The surface covered here belongs to an HTH crp-type domain-containing protein from Sphingomonadales. It is a patch of helix, loop and strand that mixes hydrophobic, polar and charged side chains. The binder is a nanobody, numbered sequentially along its chain rather than by an antibody scheme. All structures and outcomes are computer predictions, and none has been checked by experiment.

Target: MSSGGTEDGMSQEGITPFLRVLRLILHSFLRQRMAWPGQRPEDMDIAFDIEAMAGTVGLSTGDMAAALDQLTGGGLIFWQNGVLRVMDPDGLVDAARVDPAQLSDWLSN

Starting nanobody: EVQLVESGGGLVQTGDSLRLSCAASGSISSKAIMAWFRQAPGKQRELVARVLSDGSTKYADFAKVRFTISRDTAKQTVYLQMSSLRPEDTAVYYCAVSENFRNYWGQGTQVTVSS

Predicted starting complex, target first:
Amino acid sequence: MSSGGTEDGMSQEGITPFLRVLRLILHSFLRQRMAWPGQRPEDMDIAFDIEAMAGTVGLSTGDMAAALDQLTGGGLIFWQNGVLRVMDPDGLVDAARVDPAQLSDWLSN
Amino acid sequence: EVQLVESGGGLVQTGDSLRLSCAASGSISSKAIMAWFRQAPGKQRELVARVLSDGSTKYADFAKVRFTISRDTAKQTVYLQMSSLRPEDTAVYYCAVSENFRNYWGQGTQVTVSS
């Protein structure tokens, strides 16, 4: 359920900053898989500049670090020293609440 | 913007060594991941090795004994030292850089290993 309008170009109505972090990570993962083929998901390292990415989702660097720590603690990702790895792709998809049409669009474009 | 230029390829004999180099023109992030891929005729491009900004490396199974990847962050350059080369290593070798949703590829350098 959503209501109201959005004030930034990266948010959708009713989407929390934490949900935007999840979706950014999922999108990064899928793009990296397409760009660097032939790697197993658990072997894929994503260069993740926390300062740049925090700005993208409207968080301070400190808040982004806290979010990444929570996701690491929950077993969805591993993050250290600017490198991110998706440890549970299915769990990430579920948590990011991306419907099949949106996911298909990302993979096709 | 960023261009990657490979060098060091050539024709060699089985058992020889070669060192490939790849330099980035233009600025890349110090956190970028640098890698080598290869593509033999009629085959898909495959990862040879990659190196993280902290120097950590990972290799494809075929490369882990005979090849060494390294980088010089100040020069924005990645190297691939190949030893004990075999005919099946014949391929175009590509440099790749990944950073913050951007992926760059070099033009490739041919390595040919004759029997």

Mutations are always in the binder. Each variant is made from, and compared with, the best sequence so far, called the working design.

S29K+I33P alters CDR1, where S29 grazes the target's D49 and I33 rests against its W36, D45, I46 and A47. Owing to this pair, the predicted complex weakens sharply. No reliable binding mode emerges. Proline may distort the backbone at a central contact, though the lysine could also contribute.

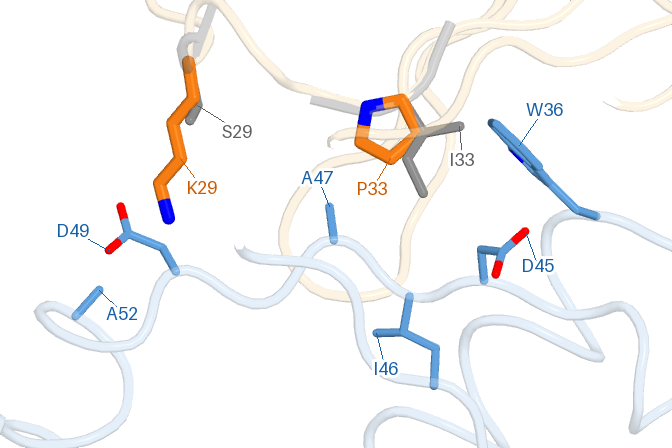
I33P and S29K are overlaid on the earlier pose near target W36, D45, A47 and D49, with old side chains gray, new ones orange and target residues blue. In every panel, a dashed line is a polar contact in that particular model; the discussion ignores those that don't recur across predictions.

A96P+S98N changes CDR3. Both original residues touch the target's W36, and S98 also hydrogen-bonds to its Q32. The result is likely a far poorer binder than the working design. Its placement is uncertain, perhaps because proline disrupts the strand leading into the loop.

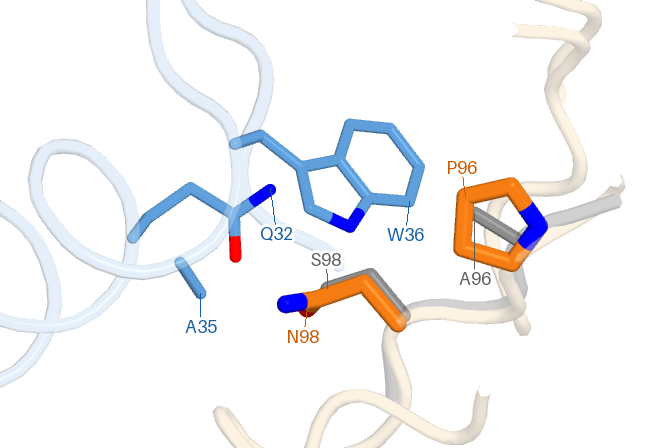
S98N and A96P are overlaid on the earlier pose beside target Q32, A35 and W36.

S98R replaces that same serine alone, between the target's Q32 and W36. Where this mutation is made, predicted affinity falls steeply. The model finds no dependable pose, suggesting that a long, charged side chain is hard to house here.

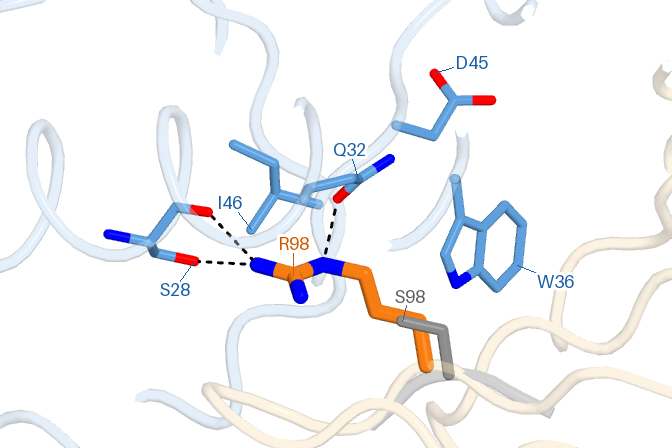
S98R is shown with target Q32, W36, D45 and I46.

I33Q+N100F exchanges the isoleucine against target W36 and a CDR3 asparagine that bonds to the target's D49 backbone and touches its M53. Once both are in the sequence, affinity is expected to be much lower. The docking becomes uncertain, and lost hydrophobic packing or a lost hydrogen bond could be responsible.

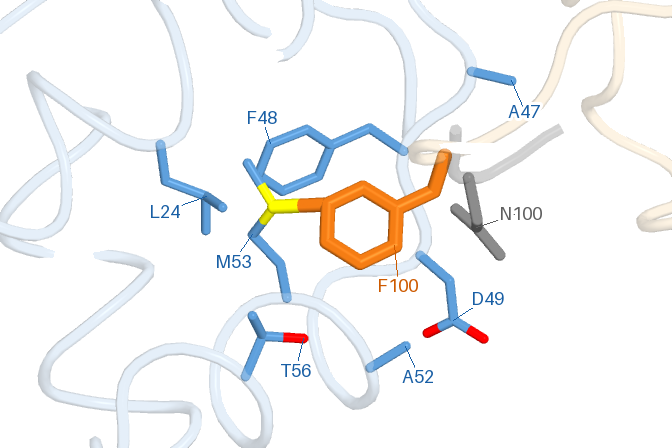
N100F is shown with target F48, D49, A52 and M53.

I33Y changes only the residue lying on the target's W36 and D45 to A47. Owing to this mutation, the modelled complex is greatly weakened. No convincing pose remains, probably because the ring is too large for the space isoleucine fills.

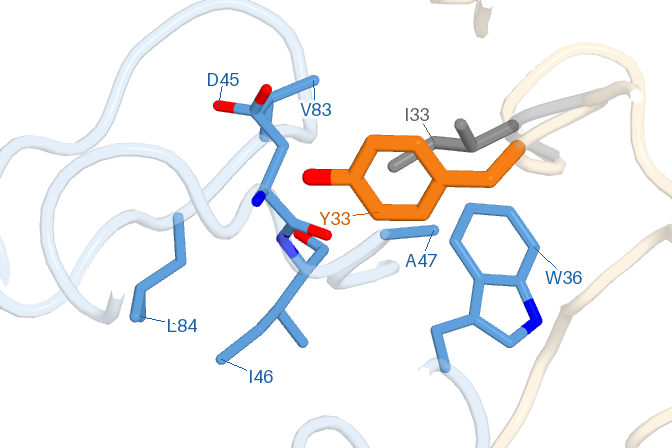
I33Y is overlaid on the earlier pose among target W36, D45, I46 and A47.

K31L+F101Q replaces a CDR1 lysine that skims the target's A47 and G82, and a CDR3 phenylalanine lying on its L24, S28, R31 and M53. This is likely a better binder, and it becomes the working design. L31 packs against target D49 and G82, while Q101 hydrogen-bonds to target S28 and, through its own backbone, to R31. Closer packing at one edge and polar pairing at the other may both help, but their shares cannot be separated.

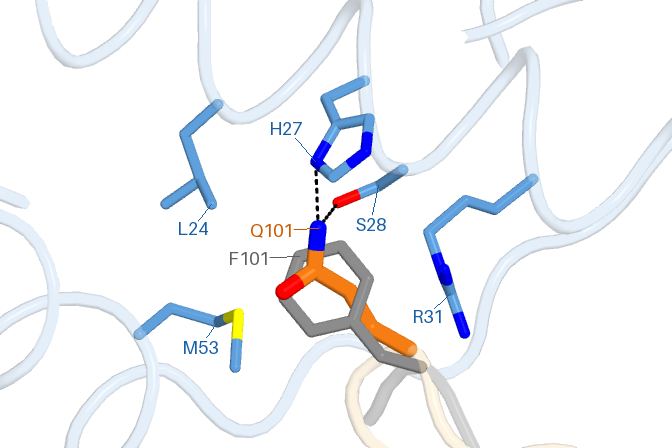
F101Q is shown with target L24, S28, R31 and M53.

L31N+N100D alters the new leucine, on target D49 and G82, and the asparagine that bonds to the target backbone at A47 and D49. Where both are made, predicted affinity drops sharply. No trustworthy pose is found. Aspartate cannot donate a side-chain hydrogen bond as asparagine does, and it may be repelled by target D49.

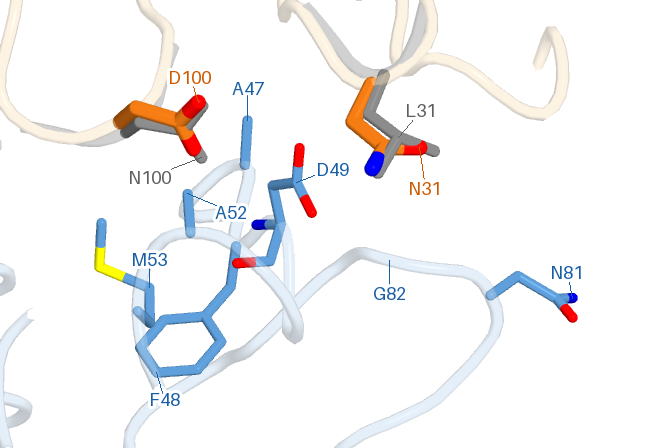
N100D and L31N are overlaid on the earlier pose near target A47, D49, M53 and G82.

L31R+K58F changes the same leucine and a CDR2 lysine bonded to the target's D43 backbone. Once these are present, expected affinity is lower. R31 of the binder keeps touching target G82 and bonds to the N81 backbone, but F58 finds no stable partner. Removing a positive charge near the target's aspartates plausibly costs more than the new bond returns.

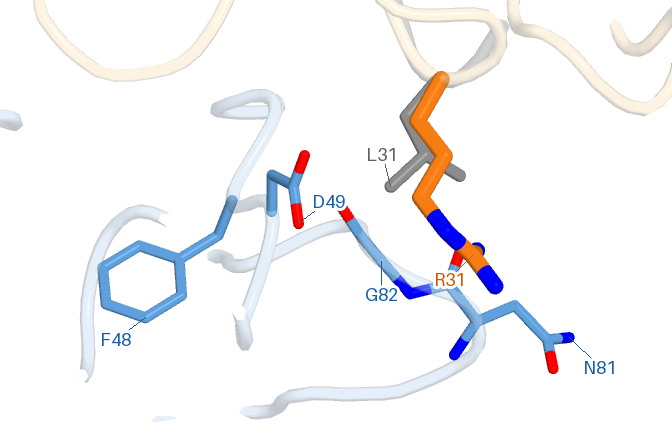
L31R is shown with target F48, D49, N81 and G82.

I33L+A35S modifies two CDR1 residues that both lean on the target's W36. Owing to the pair, the predicted complex weakens severely. The binder has no well-defined position, which may reflect altered shape and added polarity beside the indole ring.

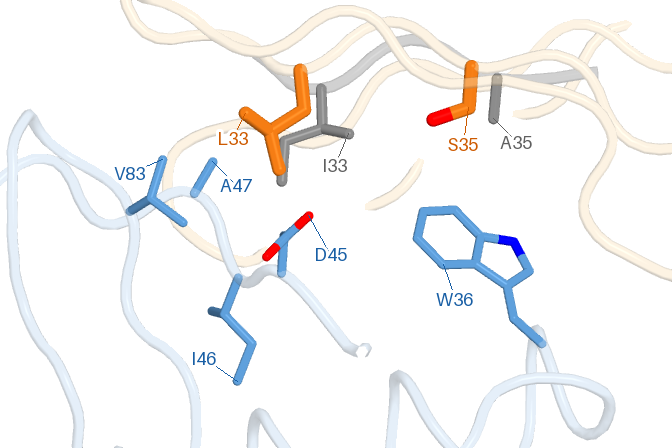
I33L and A35S are shown with target W36, D45, I46 and A47.

A96D+S98K puts charges at two CDR3 positions touching target W36, one also bonded to target Q32. The product is likely a much poorer binder. Its pose is unresolved, consistent with the cost of burying charged groups around a tryptophan.

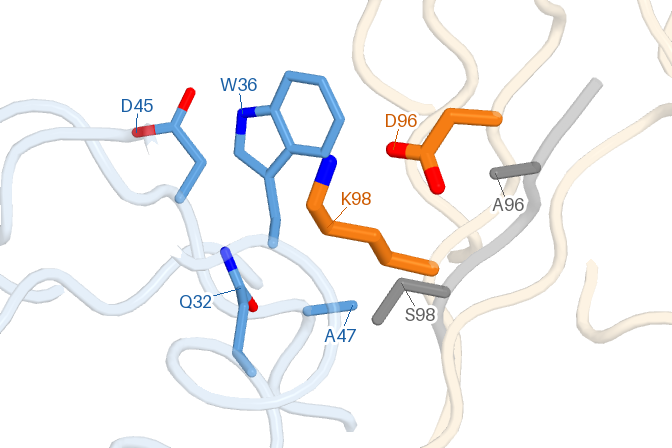
S98K and A96D are shown with target Q32, W36, D45 and A47.

I33L by itself moves a single branch point in the side chain covering target W36, D45, I46 and A47. Where it is made, predicted affinity slips. Leucine keeps the other contacts but misses I46. The binder also loses its L31 contact with target G82, its N100 backbone bond to A47 and its N103 bond to W36. Isoleucine's particular shape seems to help seat the neighboring loops, and the steeper fall with I33L+A35S suggests that serine does additional harm.

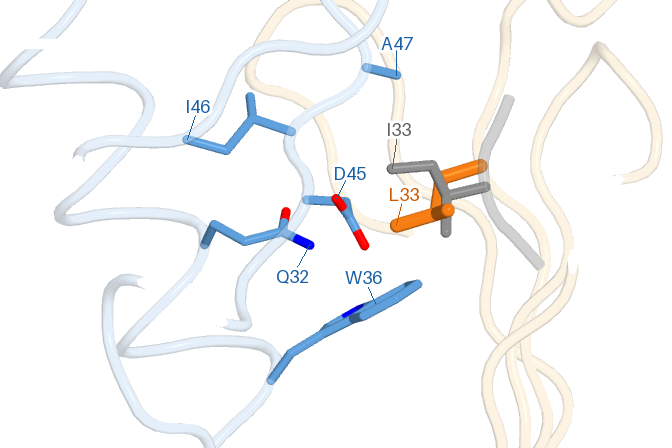
I33L is shown with target W36, D45, I46 and A47.

V97I+Q101F enlarges a valine that only brushes target W36 and restores phenylalanine in place of the glutamine bonded to target S28 and R31. Once both are in, affinity is expected to be far lower. No credible pose results. The starting design docks with F101, so that residue alone is an incomplete explanation.

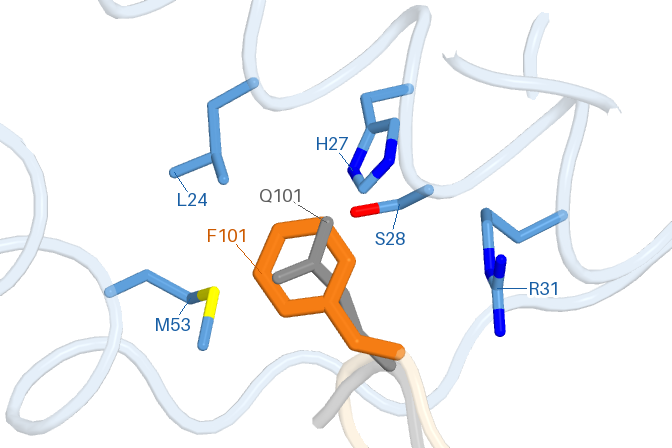
Q101F is shown with target L24, S28, R31 and M53.

V97T+E99K changes CDR3 residues that lie at the margins of the target's W36 and A47, respectively. Owing to these mutations, the computed complex weakens greatly. The docking is unreliable, and such faint original contacts do not explain why.

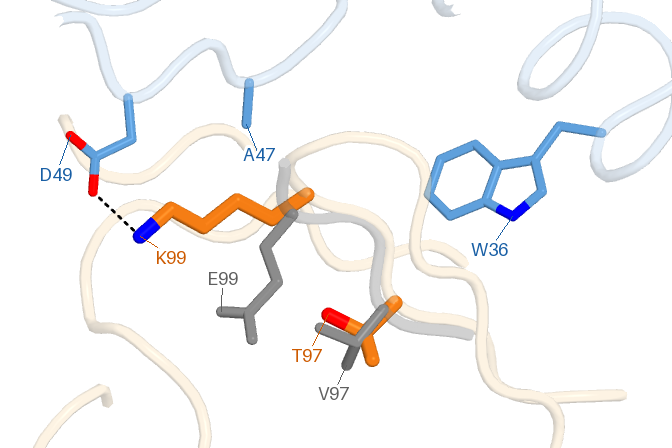
E99K and V97T are shown with target W36, A47 and D49.

K58F+N100D combines mutations at the lysine bonded to the target's D43 backbone and the asparagine bonded to its A47 and D49 backbone. This is likely a poorer binder than the working design. F58 touches target D43, while D100 loses the asparagine's bonds and sits near the like-charged D49. Fresh contacts from binder Q101 to M53 and N103 to Q32 apparently cannot offset the poorer charge match.

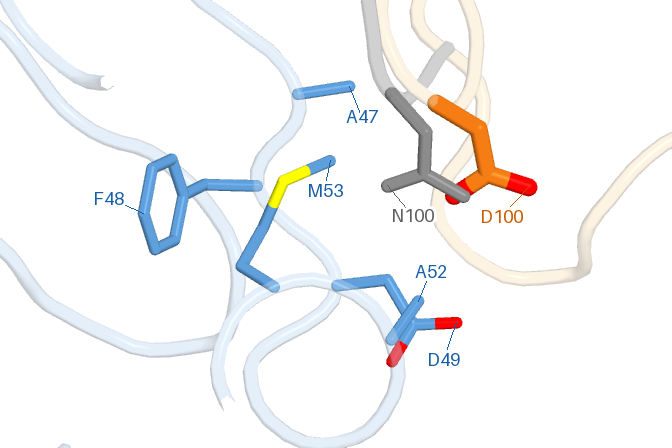
N100D is shown with target A47, D49 and M53.

S53D+S98G replaces a CDR2 serine just reaching target N81 and the CDR3 serine touching target Q32 and W36. Where both are made, predicted affinity declines steeply. The binder shifts, D53 remains peripheral, and G98 only grazes target W36 and A47. The bond to Q32 disappears, as does binder N100's backbone bond to A47, so glycine may leave the loop poorly supported.

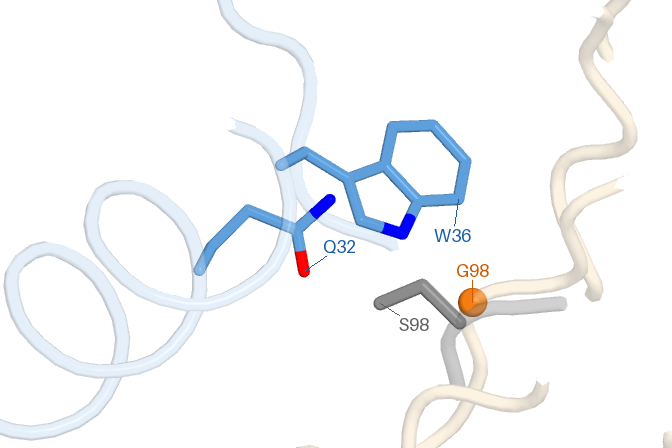
S98G is shown with target Q32 and W36.

R50K swaps a CDR2 arginine that forms a salt bridge with target D45 but lies close to the positive target R85. Once lysine is in the sequence, predicted affinity is higher, and the working design takes on this mutation. K50 keeps the salt bridge and adds hydrogen bonds to target Q39 and the D43 backbone. Binder N103 gains a bond to Q32, although K58 loses its D43 backbone bond and comes near R85. The compact ammonium group probably fits this cluster of oxygens better than a broad guanidinium.

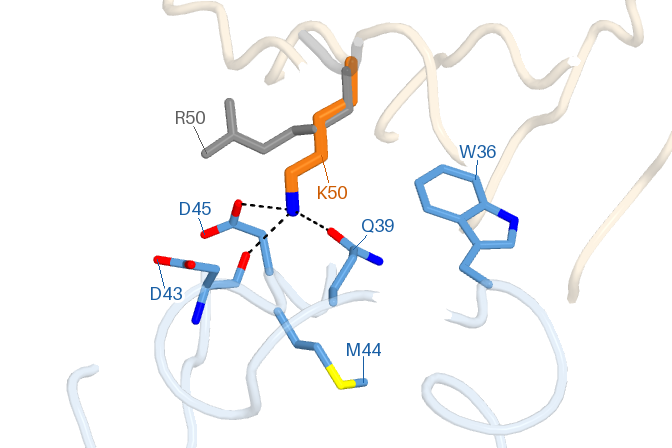
R50K is shown with target W36, Q39, D43 and D45.

L52Y+S53T alters a CDR2 leucine resting on target D45 and V83, and the serine at the edge of target N81. Owing to this pair, the modelled complex weakens markedly. Y52 retains the packing and hydrogen-bonds to D45, while T53 makes no lasting contact and binder N103 loses its bond to Q32. These modest changes do not account for so large a decline.

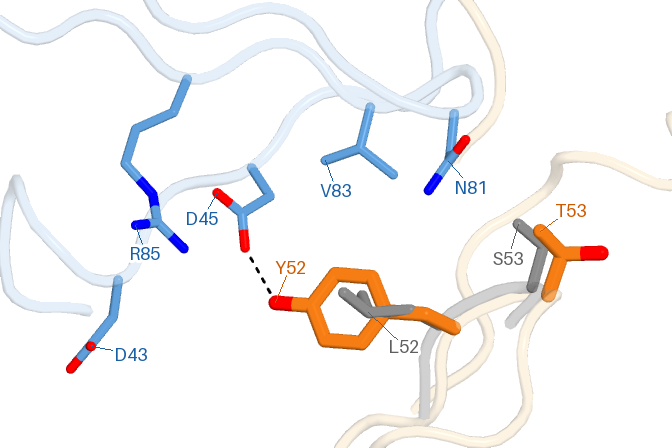
L52Y and S53T are shown with target D45, N81, V83 and R85.

A32W+N100I changes a CDR1 alanine barely reaching target A47 and the asparagine contacting target A47, D49 and M53. The variant is likely a far poorer binder. W32 stays marginal, whereas I100 packs widely against target L24, S28, I46, F48 and M53. However, the bond to the D49 backbone is gone, binder Q101 parts from S28, and L31 parts from G82. The added packing may come at the expense of established contacts.

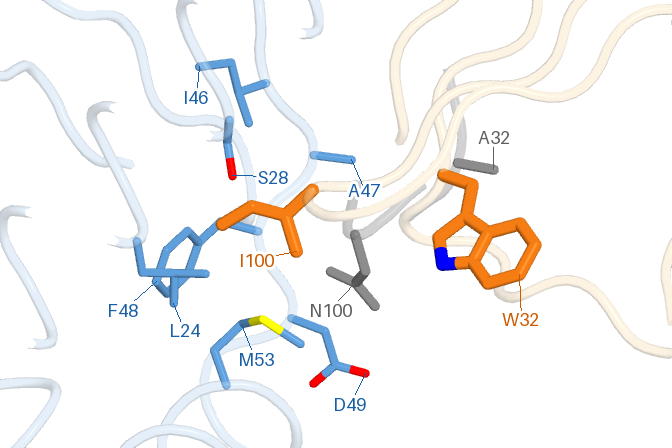
N100I and A32W are shown with target L24, S28, A47, F48 and M53.

S98H+E99S replaces the serine between target Q32 and W36 and the glutamate skirting target A47. Where both are made, predicted affinity climbs, and this becomes the working design. H98 keeps the bond to Q32, adds another to the A47 backbone and packs against Q32, W36, I46 and A47. Binder K50 now touches W36, while I33 loses I46, and S99 stays peripheral. A flat, largely neutral imidazole may fill the site while satisfying its polar groups, though removing the glutamate could also help.

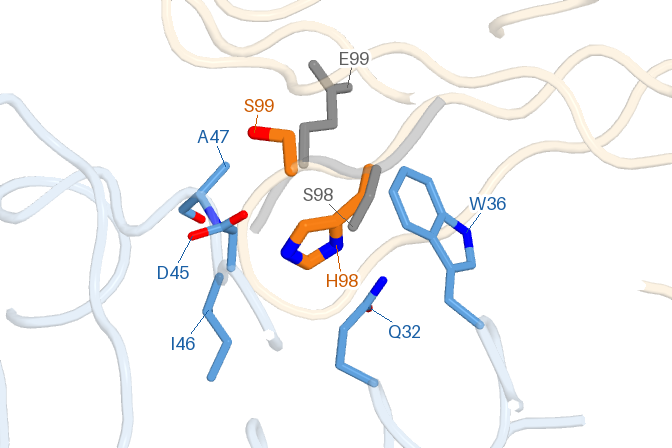
S98H and E99S are shown with target Q32, W36, I46 and A47.

The best design overall carries K31L+R50K+S98H+E99S+F101Q. It is predicted to bind far better than the starting nanobody, with a confidently modelled interface.

Final nanobody: EVQLVESGGGLVQTGDSLRLSCAASGSISSLAIMAWFRQAPGKQRELVAKVLSDGSTKYADFAKVRFTISRDTAKQTVYLQMSSLRPEDTAVYYCAVHSNQRNYWGQGTQVTVSS

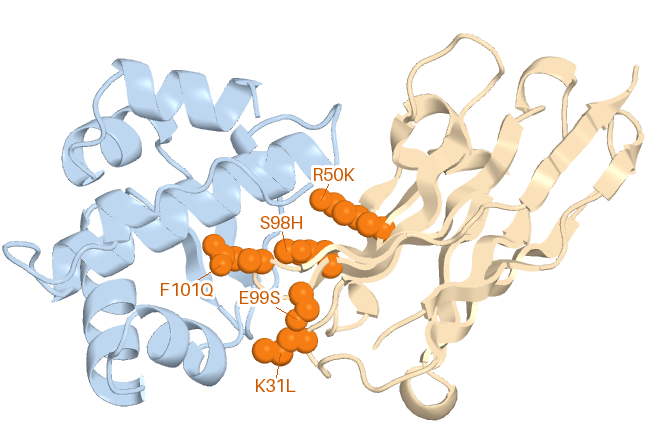
The final complex shows the target in pale blue and the binder in pale orange, with side chains that differ from the start as orange spheres.

The predictions favor a binder built around the target's W36, enclosed by binder I33, A35, F37, A96, H98, N103 and W105. Position 33 does best with isoleucine, and small nonpolar residues suit 35 and 96. Histidine is favored at 98, in company with S99. The target's acidic loop at D43 and D45 is best met by lysine at binder position 50, with K58 and L52 retained nearby. Toward the edges, the predictions favor leucine at 31 against target D49 and G82, asparagine at 100 for the exposed backbone, and glutamine at 101 for target S28, although 31 and 101 improved only as a pair.

The predictions argue against reshaping position 33, placing arginine at 98, or crowding W36 with proline or buried charge. Variants with aspartate at 100 or phenylalanine at 58 also fare worse, though always alongside another mutation. Extra hydrophobic contact appears to be a poor trade on this surface when it displaces existing hydrogen bonds.